Substitutions in a nanobody designed against an Actinomycetota glutathione S-transferase

Target sequence: MTTSTPILHITERSLWEAARARGTYEMSTRGRTLQEEGFIHCSTRAQLPRTAAFYEGVDDLVVLVVDPSRLDAPVKYEAAKPGGEEFPHVYGPIPVDAVVDVETWD

Starting nanobody (binder) sequence: EVQLVESGGGLVQPGGSLRLSCAASGGTFNIYMMGWFRQAPGKEREFVAAILWFDGHTAYADSVKGRFTISADNSKNTAYLQMNSLKPEDTAVYYCAKYRGYEPEDWGQGTLVTVSS

Here is the predicted structure of the unmutated complex.
């Protein structure tokens, strides 16, 4: 049984399905890849509604529940500026095996 | 080094309109998202609107939906905030921001909007 707190990633179902076929998930903020952003932007459960606001009007959203203990890449909690809210950033691909649950978002 | 310069603030009567501009210069390559925030005296800075540069998708605070419109002109690296049906509670310093991911990172100096008789 893991003691790590899951981190969450909201995305489109089609992107998750493509990642399942490929073996890794490599998208970050909406419309940007891991390579373009430098990390995969994730959220805690409490932060998720704020991130989801940028998906208003987008259909068929899912939330990837990621077990950080199954990641090869570092997870860093970072803010855009000093004193800002820190979000979990995954500095590398997320293996599909690290996604322990997939939830529907509204 | 990104520089953001707001303009268009001023004094306007209730029910009036203003259009704010935010011109971005310097390291503006790969703009992802721009937004507007506002801060009234004694209040926390609050989100107003944002626009994703690549597809024009917009998000608004509930308090301004239907009255304010954010837009972008990629050829001028400029974001706009059209503010219609202004109310005294819209009085604030309005700040433009350039985002890193979903968090504002770079800020302009602000432009004052006063809605008063």
């Amino acid at each position: 049984m893991t003691t790590s707190t899951p981190i969450l990633h909201i995305t489109e179902r089609s992107l998750w399905e493509a990642a399942r076929a490929r073996g890794t998930y490599e998208m970050s903020t909406r419309g940007r890849t891991l390579q373009e952003e430098g990390f995969i932007h994730c959220s805690t459960r409490a932060q998720l509604p704020r991130t989801a606001a940028f998906y208003e009007g987008v259909d068929d959203l899912v939330v990837l529940v990621v077990d950080p203990s199954r990641l090869d890449a570092p997870v860093k909690y970072e803010a855009a500026k000093p004193g800002g809210e820190e979000f979990p950033h995954v500095y590398g691909p997320i293996p599909v095996d690290a996604v322990v649950d997939v939830e529907t978002w509204d | 080094e990104v520089q953001l310069v707001e303009s268009g603030g001023g004094l306007v009567q209730p029910g009036g309109s203003l259009r704010l501009s935010c011109a971005a210069s310097g390291g503006t390559f790969n703009i992802y998202m721009m937004g507007w925030f506002r801060q009234a005296p004694g209040k926390e800075r609050e989100f107003v609107a944002a626009i994703l540069w690549f597809d024009g998708h917009t998000a608004y605070a509930d308090s301004v939906k239907g009255r304010f419109t954010i837009s972008a002109d990629n050829s001028k690296n400029t974001a706009y905030l059209q503010m219609n049906s202004l109310k005294p509670e819209d009085t604030a310093v309005y700040y433009c921001a350039k985002y890193r991911g979903y968090e504002p990172e770079d800020w302009g100096q602000g432009t004052l909007v006063t809605v008063s008789s």

The site on the glutathione S-transferase comprised the T29–R32 loop, a helical stretch containing T51, F54 and Y55, and nearby residues including F39, H41, E56 and F87. Numbering is sequential along each chain and follows no antibody scheme; both chains have an F54. All structures and binding changes described here were computed, not measured.

Trial 1. D55I and Y99Q were applied to the starting binder. In CDR2, D55 had formed a salt bridge with target R30, while Y99 in CDR3 had only grazed target F54. Predicted affinity was lower, and the variant could not be placed reliably on the target. Isoleucine cannot pair with arginine's charge, which offers a likely explanation, although Y99Q may have contributed.

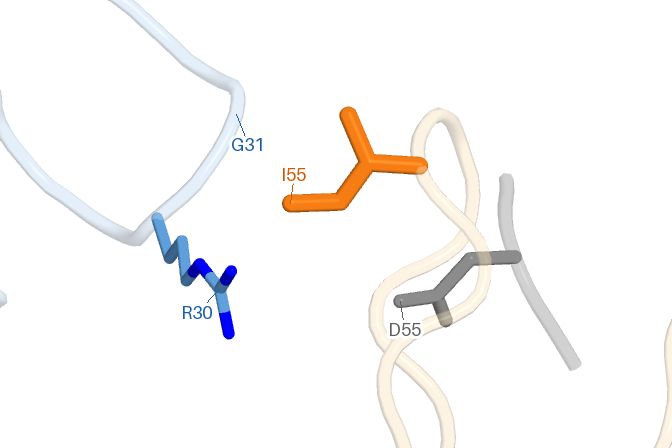
D55I near target R30 and G31, with the old side chain gray, the new one orange and target residues blue. Only one of the repeated predictions is pictured each time, with dashes for its possible hydrogen bonds; only those that persist from model to model count as bonds in the text.

Trial 2. A50Q lengthened a binder CDR2 residue that had lain in marginal contact with target F54. The result was a predicted loss, with no dependable binding geometry. A long polar side chain may fit poorly in the space beside this hydrophobic ring.

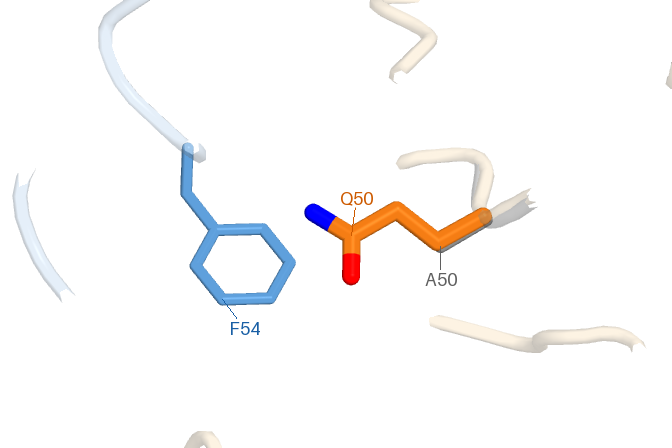
A50Q beside target F54, with the variant overlaid on the earlier pose.

Trial 3. Y102F removed a hydroxyl from the binder's CDR3. Y102 had packed against target T29, H41, T51 and F54 and hydrogen-bonded to Y55 and the R30 backbone. The modelled interface deteriorated, and its arrangement became uncertain. Because phenylalanine keeps the ring, the result suggests that the hydroxyl's hydrogen bonding helped anchor the loop.

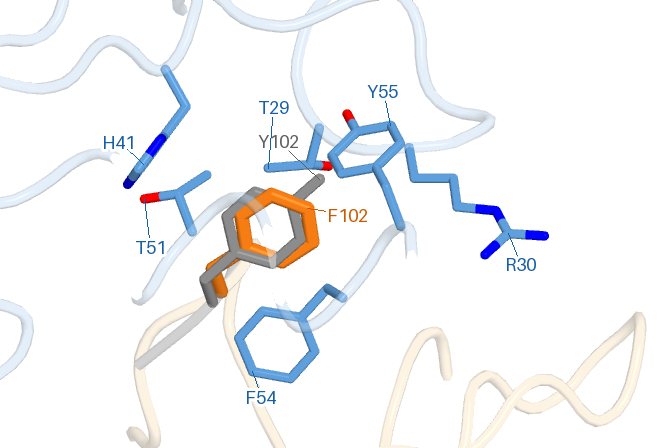
Y102F among target T29, R30, H41, T51, F54 and Y55.

Trial 4. M33F placed an aromatic ring in the binder's CDR1, where methionine had rested against target F54. The variant ranked lower and lacked a well-defined pose. Both residues are hydrophobic, so the difficulty was probably shape: a broad, rigid ring cannot adjust as methionine can.

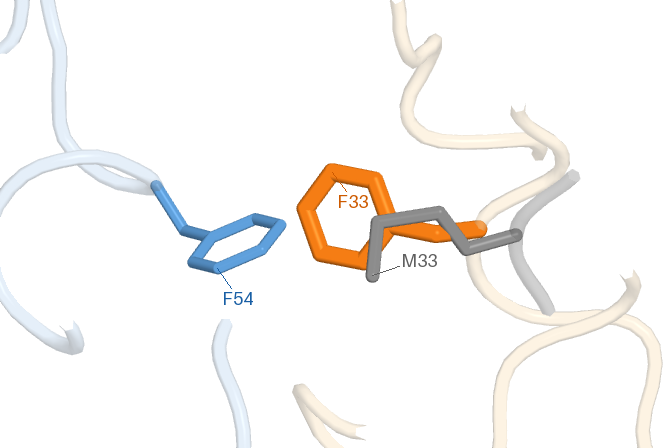
M33F beside target F54.

Trial 5. L52W was combined with E105I. Binder L52, in CDR2, had packed against target R30, and E105, in CDR3, had brushed target A80. The predicted effect was negative, and no trustworthy complex emerged. Tryptophan may have been too bulky beside R30, but its effect could not be separated from that of removing the glutamate.

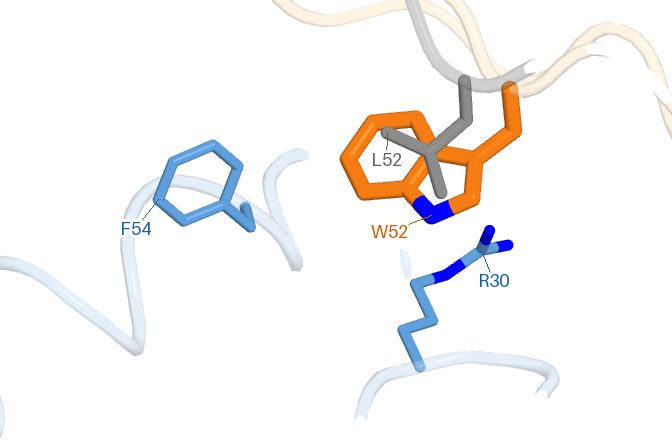
L52W near target R30 and F54.

Trial 6. Y32G and H57S shortened binder side chains in CDR1 and CDR2, respectively. Y32 had lain against target T29, R30 and R32 and hydrogen-bonded to the R30 backbone. H57 had packed against target R30 and hydrogen-bonded to both it and the E56 backbone. Predicted affinity fell, leaving the binder's position unresolved. Removing both rings probably stripped away much of the packing around R30.

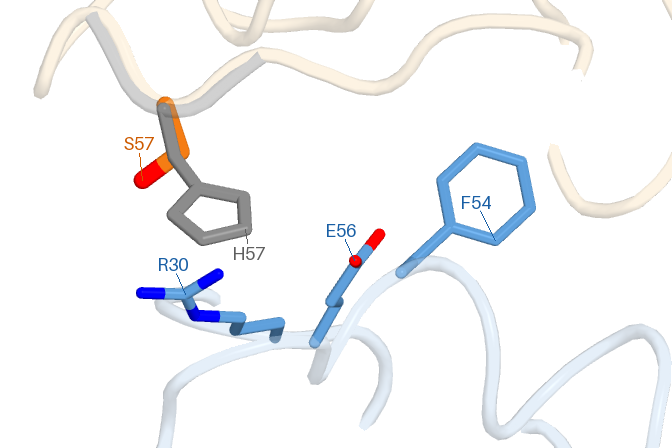
H57S near target R30, F54 and E56, with the variant overlaid on the earlier pose.

Trial 7. H57N was paired with Y102F, altering the binder histidine that contacted target R30 and E56 and the tyrosine bonded to target R30 and Y55. This variant ranked lower, with no reliable placement. Y102F had been unfavorable alone, so the result said little about asparagine at position 57.

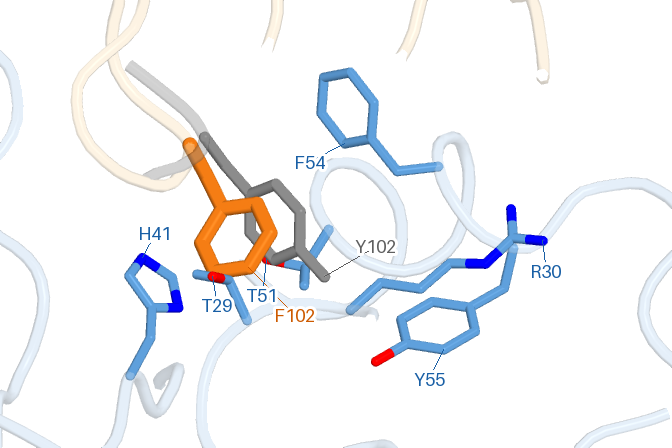
Y102F among target T29, R30, H41, T51, F54 and Y55, with the variant overlaid on the earlier pose.

Trial 8. G101V added a side chain in the binder's CDR3, where glycine had only skimmed target T29 and E37. Predicted affinity was essentially unchanged, and the starting sequence remained the best design so far. V101 packed against target T29, E37, F39 and H41. Binder F47 and Y99 gained packing on target F54, as did Y102 on target Y55, but binder H57 lost its hydrogen bond to target R30. These changes may have offset one another; added contacts did not guarantee a predicted gain.

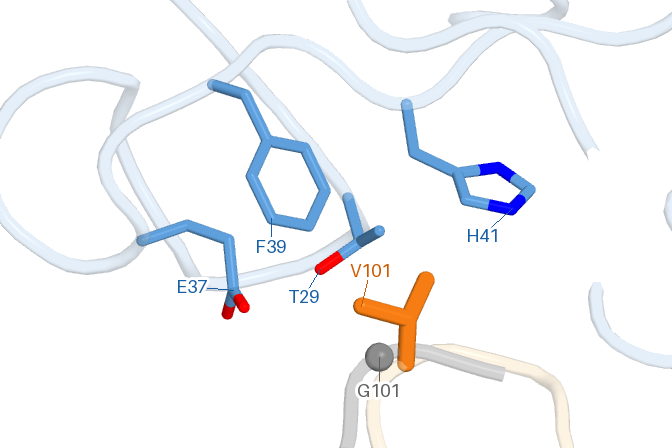
G101V among target T29, E37, F39 and H41.

Trial 9. Y32H and L52F were introduced together. Binder Y32 had contacted target T29, R30 and R32, and L52 had packed against target R30. The modelled interface improved greatly, making this the best design so far. H32 kept the hydrogen bond to the R30 backbone, packed against T29 and R32, and added a hydrogen bond to T29. F52 reached both R30 and target F54. Binder F47 and A50 also settled against target F54, while H57 gained contact with target G57 and lost its hydrogen bond to R30. A compact polar ring plausibly suited the loop, and phenylalanine the surface between arginine and an aromatic ring, but neither substitution was tested alone.

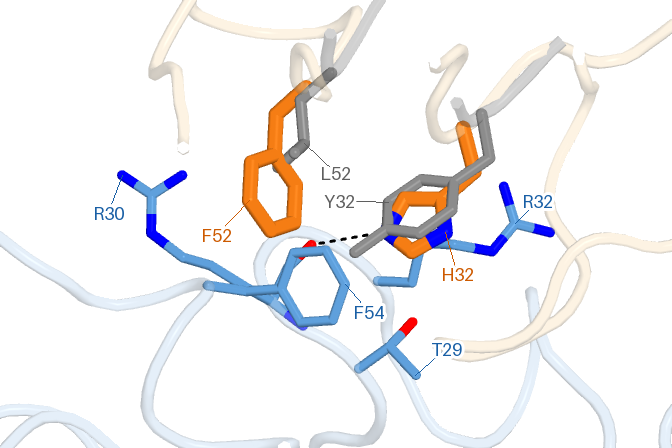
Y32H and L52F with target T29, R30, R32 and F54.

Trial 10. Y99M was made in the binder carrying H32 and F52, where Y99 packed against target F54. Predicted affinity was higher, and this variant became the best design so far. M99 kept that packing, although binder H32 lost its hydrogen bond to target T29. The contacts did not explain the predicted gain; flexible methionine may simply have fitted the ring better.

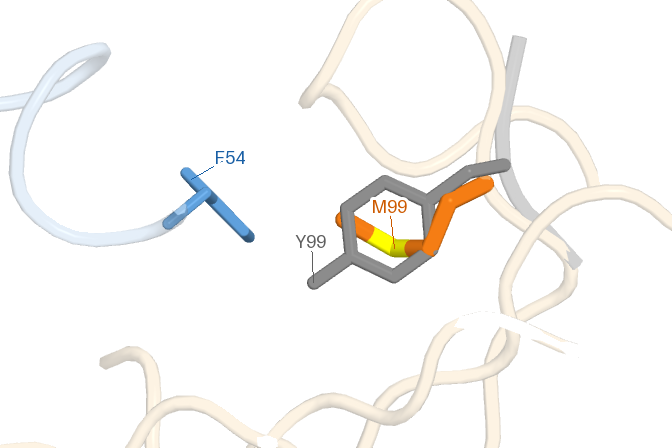
Y99M beside target F54.

Trial 11. N30Y and A50V enlarged binder residues in CDR1 and CDR2. N30 had made a backbone hydrogen bond with target R32, and A50 had packed against target F54. The pair produced a predicted loss and was not kept. Y30 packed against R32 in place of the hydrogen bond, and V50 still touched target F54, but framework residue F47 no longer did. Valine may have crowded out F47, consistent with the result for A50Q, though N30Y could also have been responsible.

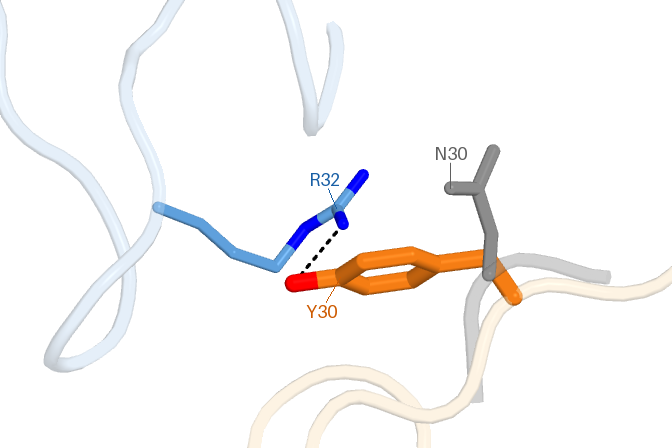
N30Y beside target R32.

Trial 12. F54Y, D55L and E103D were combined in the binder. Its F54 had packed against target R30 and G31, D55 had paired with target R30, and E103 had rested on target F87, near the like charge of target E85. Predicted affinity was much lower, and no credible pose was obtained. As in trial 1, a hydrophobic residue at position 55 ruled out the salt bridge, a plausible cause that was not isolated.

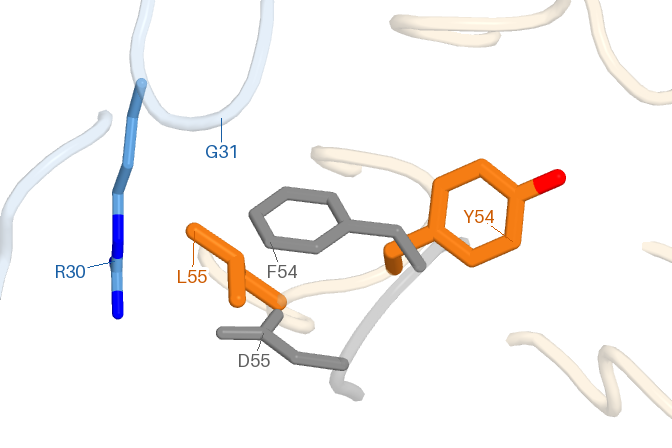
F54Y and D55L near target R30 and G31.

Trial 13. F52S, H57R and Y102F were tested together. Binder F52 had spanned target R30 and F54, H57 had contacted target R30, V58 and the E56 backbone, and Y102 had bonded to target R30 and Y55. The modelled interface deteriorated sharply and could not be defined with confidence. Besides losing the tyrosine hydroxyl, the variant gave up a packing ring and put a positive charge near R30; each could have been costly.

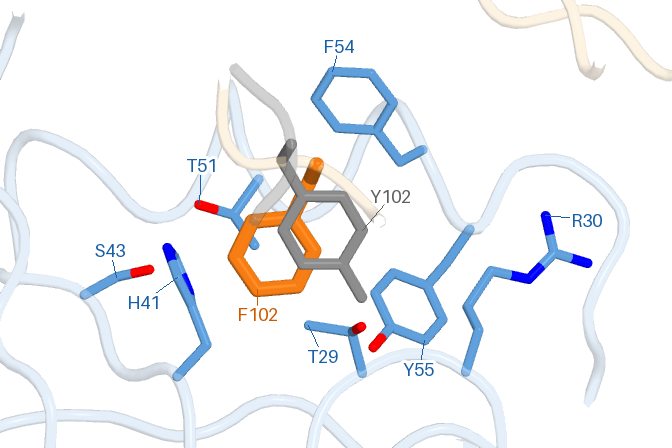
Y102F among target T29, R30, H41, S43, T51, F54 and Y55.

Trial 14. M33V shortened the binder methionine lying against target F54. The variant ranked far lower, and its docking was uncertain. Valine branches close to the backbone and may not have reached the ring. Taken with M33F, this suggested that position 33 needed suitable length and shape as well as hydrophobicity.

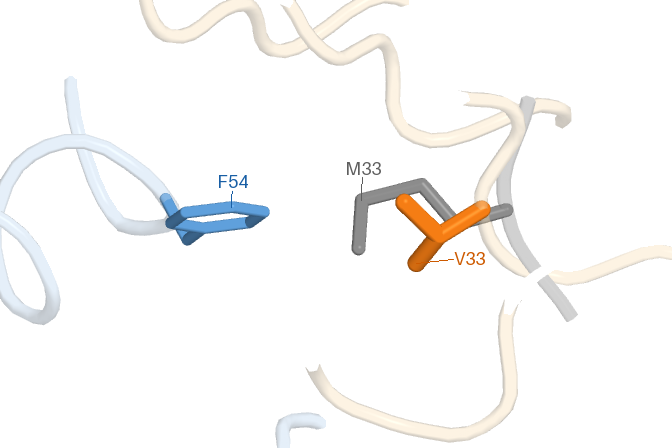
M33V beside target F54.

Trial 15. A59Q accompanied Y102K. Binder A59, in CDR2, had packed against target F54, while Y102 had nestled among target T29, R30, H41, T51, F54 and Y55. A large predicted loss followed, without a dependable model of the complex. Lysine probably reproduced neither the tyrosine's flat packing surface nor its hydrogen-bond geometry, and glutamine may have crowded target F54.

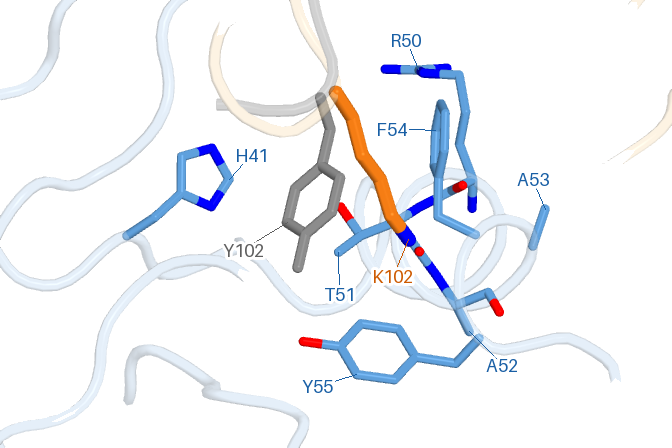
Y102K near target H41, T51, F54 and Y55, with the variant overlaid on the earlier pose.

Trial 16. F52H, D55N and G101S were introduced at once. Binder F52 had packed against target R30 and F54, D55 had supplied the salt bridge to R30, and G101 had made a backbone hydrogen bond with target H41. The predicted effect was strongly negative, and the binding mode was unclear. Asparagine keeps aspartate's size without its charge, again hinting that the salt bridge mattered, although the more polar ring at 52 or the serine could share responsibility.

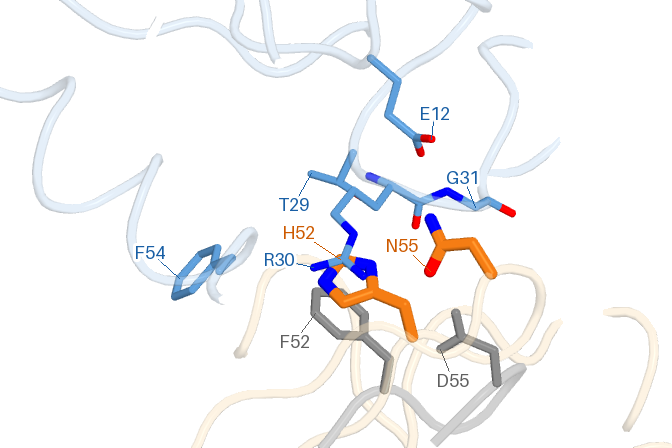
F52H and D55N near target E12, T29, R30, G31 and F54.

Trial 17. N30D, M33L and W53L were made together. Binder N30 had formed a backbone hydrogen bond with target R32, M33 had packed against target F54, and W53, in CDR2, had made no persistent target contact. The variant ranked higher and became the best design so far. L33 maintained the packing, neither D30 nor L53 contacted the target consistently, and binder E105 gained packing on target A80. Leucine may offer the reach that valine lacked without phenylalanine's bulk, but the contacts did not establish which substitution produced the predicted gain.

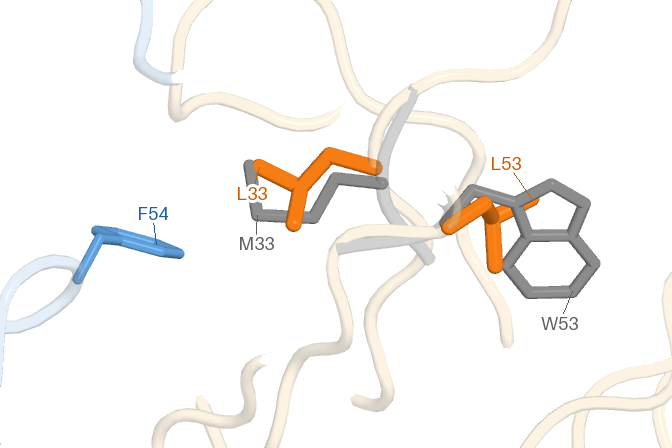
M33L and W53L, shown with target F54.

The best design overall came from trial 17 and carried N30D, Y32H, M33L, L52F, W53L and Y99M. Its interface was modelled with confidence, and its predicted affinity was much higher than that of the starting binder.

Final nanobody sequence: EVQLVESGGGLVQPGGSLRLSCAASGGTFDIHLMGWFRQAPGKEREFVAAIFLFDGHTAYADSVKGRFTISADNSKNTAYLQMNSLKPEDTAVYYCAKMRGYEPEDWGQGTLVTVSS

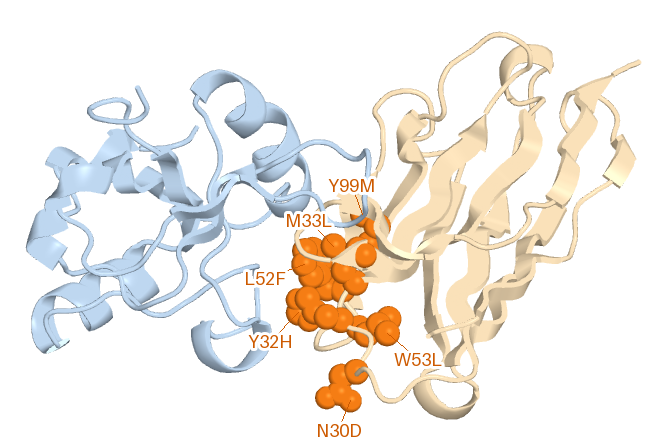
The final complex, with the target pale blue, the binder pale orange and side chains that differ from the start as orange spheres.

The predictions favor a binder that surrounds target F54 and R30 while anchoring tyrosine at position 102, whose ring packs among target T29, H41, T51, F54 and Y55 and whose hydroxyl appears important. Around target F54, they favor fitted hydrophobic side chains: leucine or methionine at 33, methionine at 99, a small alanine at 50, and F47 and F52. Around target R30, the favored design offers the negative charge of D55 and the rings of binder H32, F52, F54 and H57, though the evidence here came from combined substitutions. Binder K65 pairs with target E56, and R100, E103, E105 and W107 add packing on target F39, F87, A80 and K81, but none was tested alone.

The predictions argue against removing the Y102 hydroxyl, placing phenylalanine or valine at 33, or putting glutamine at 50. More tentatively, they discourage neutralizing D55 or replacing the rings beside target R30 with small side chains.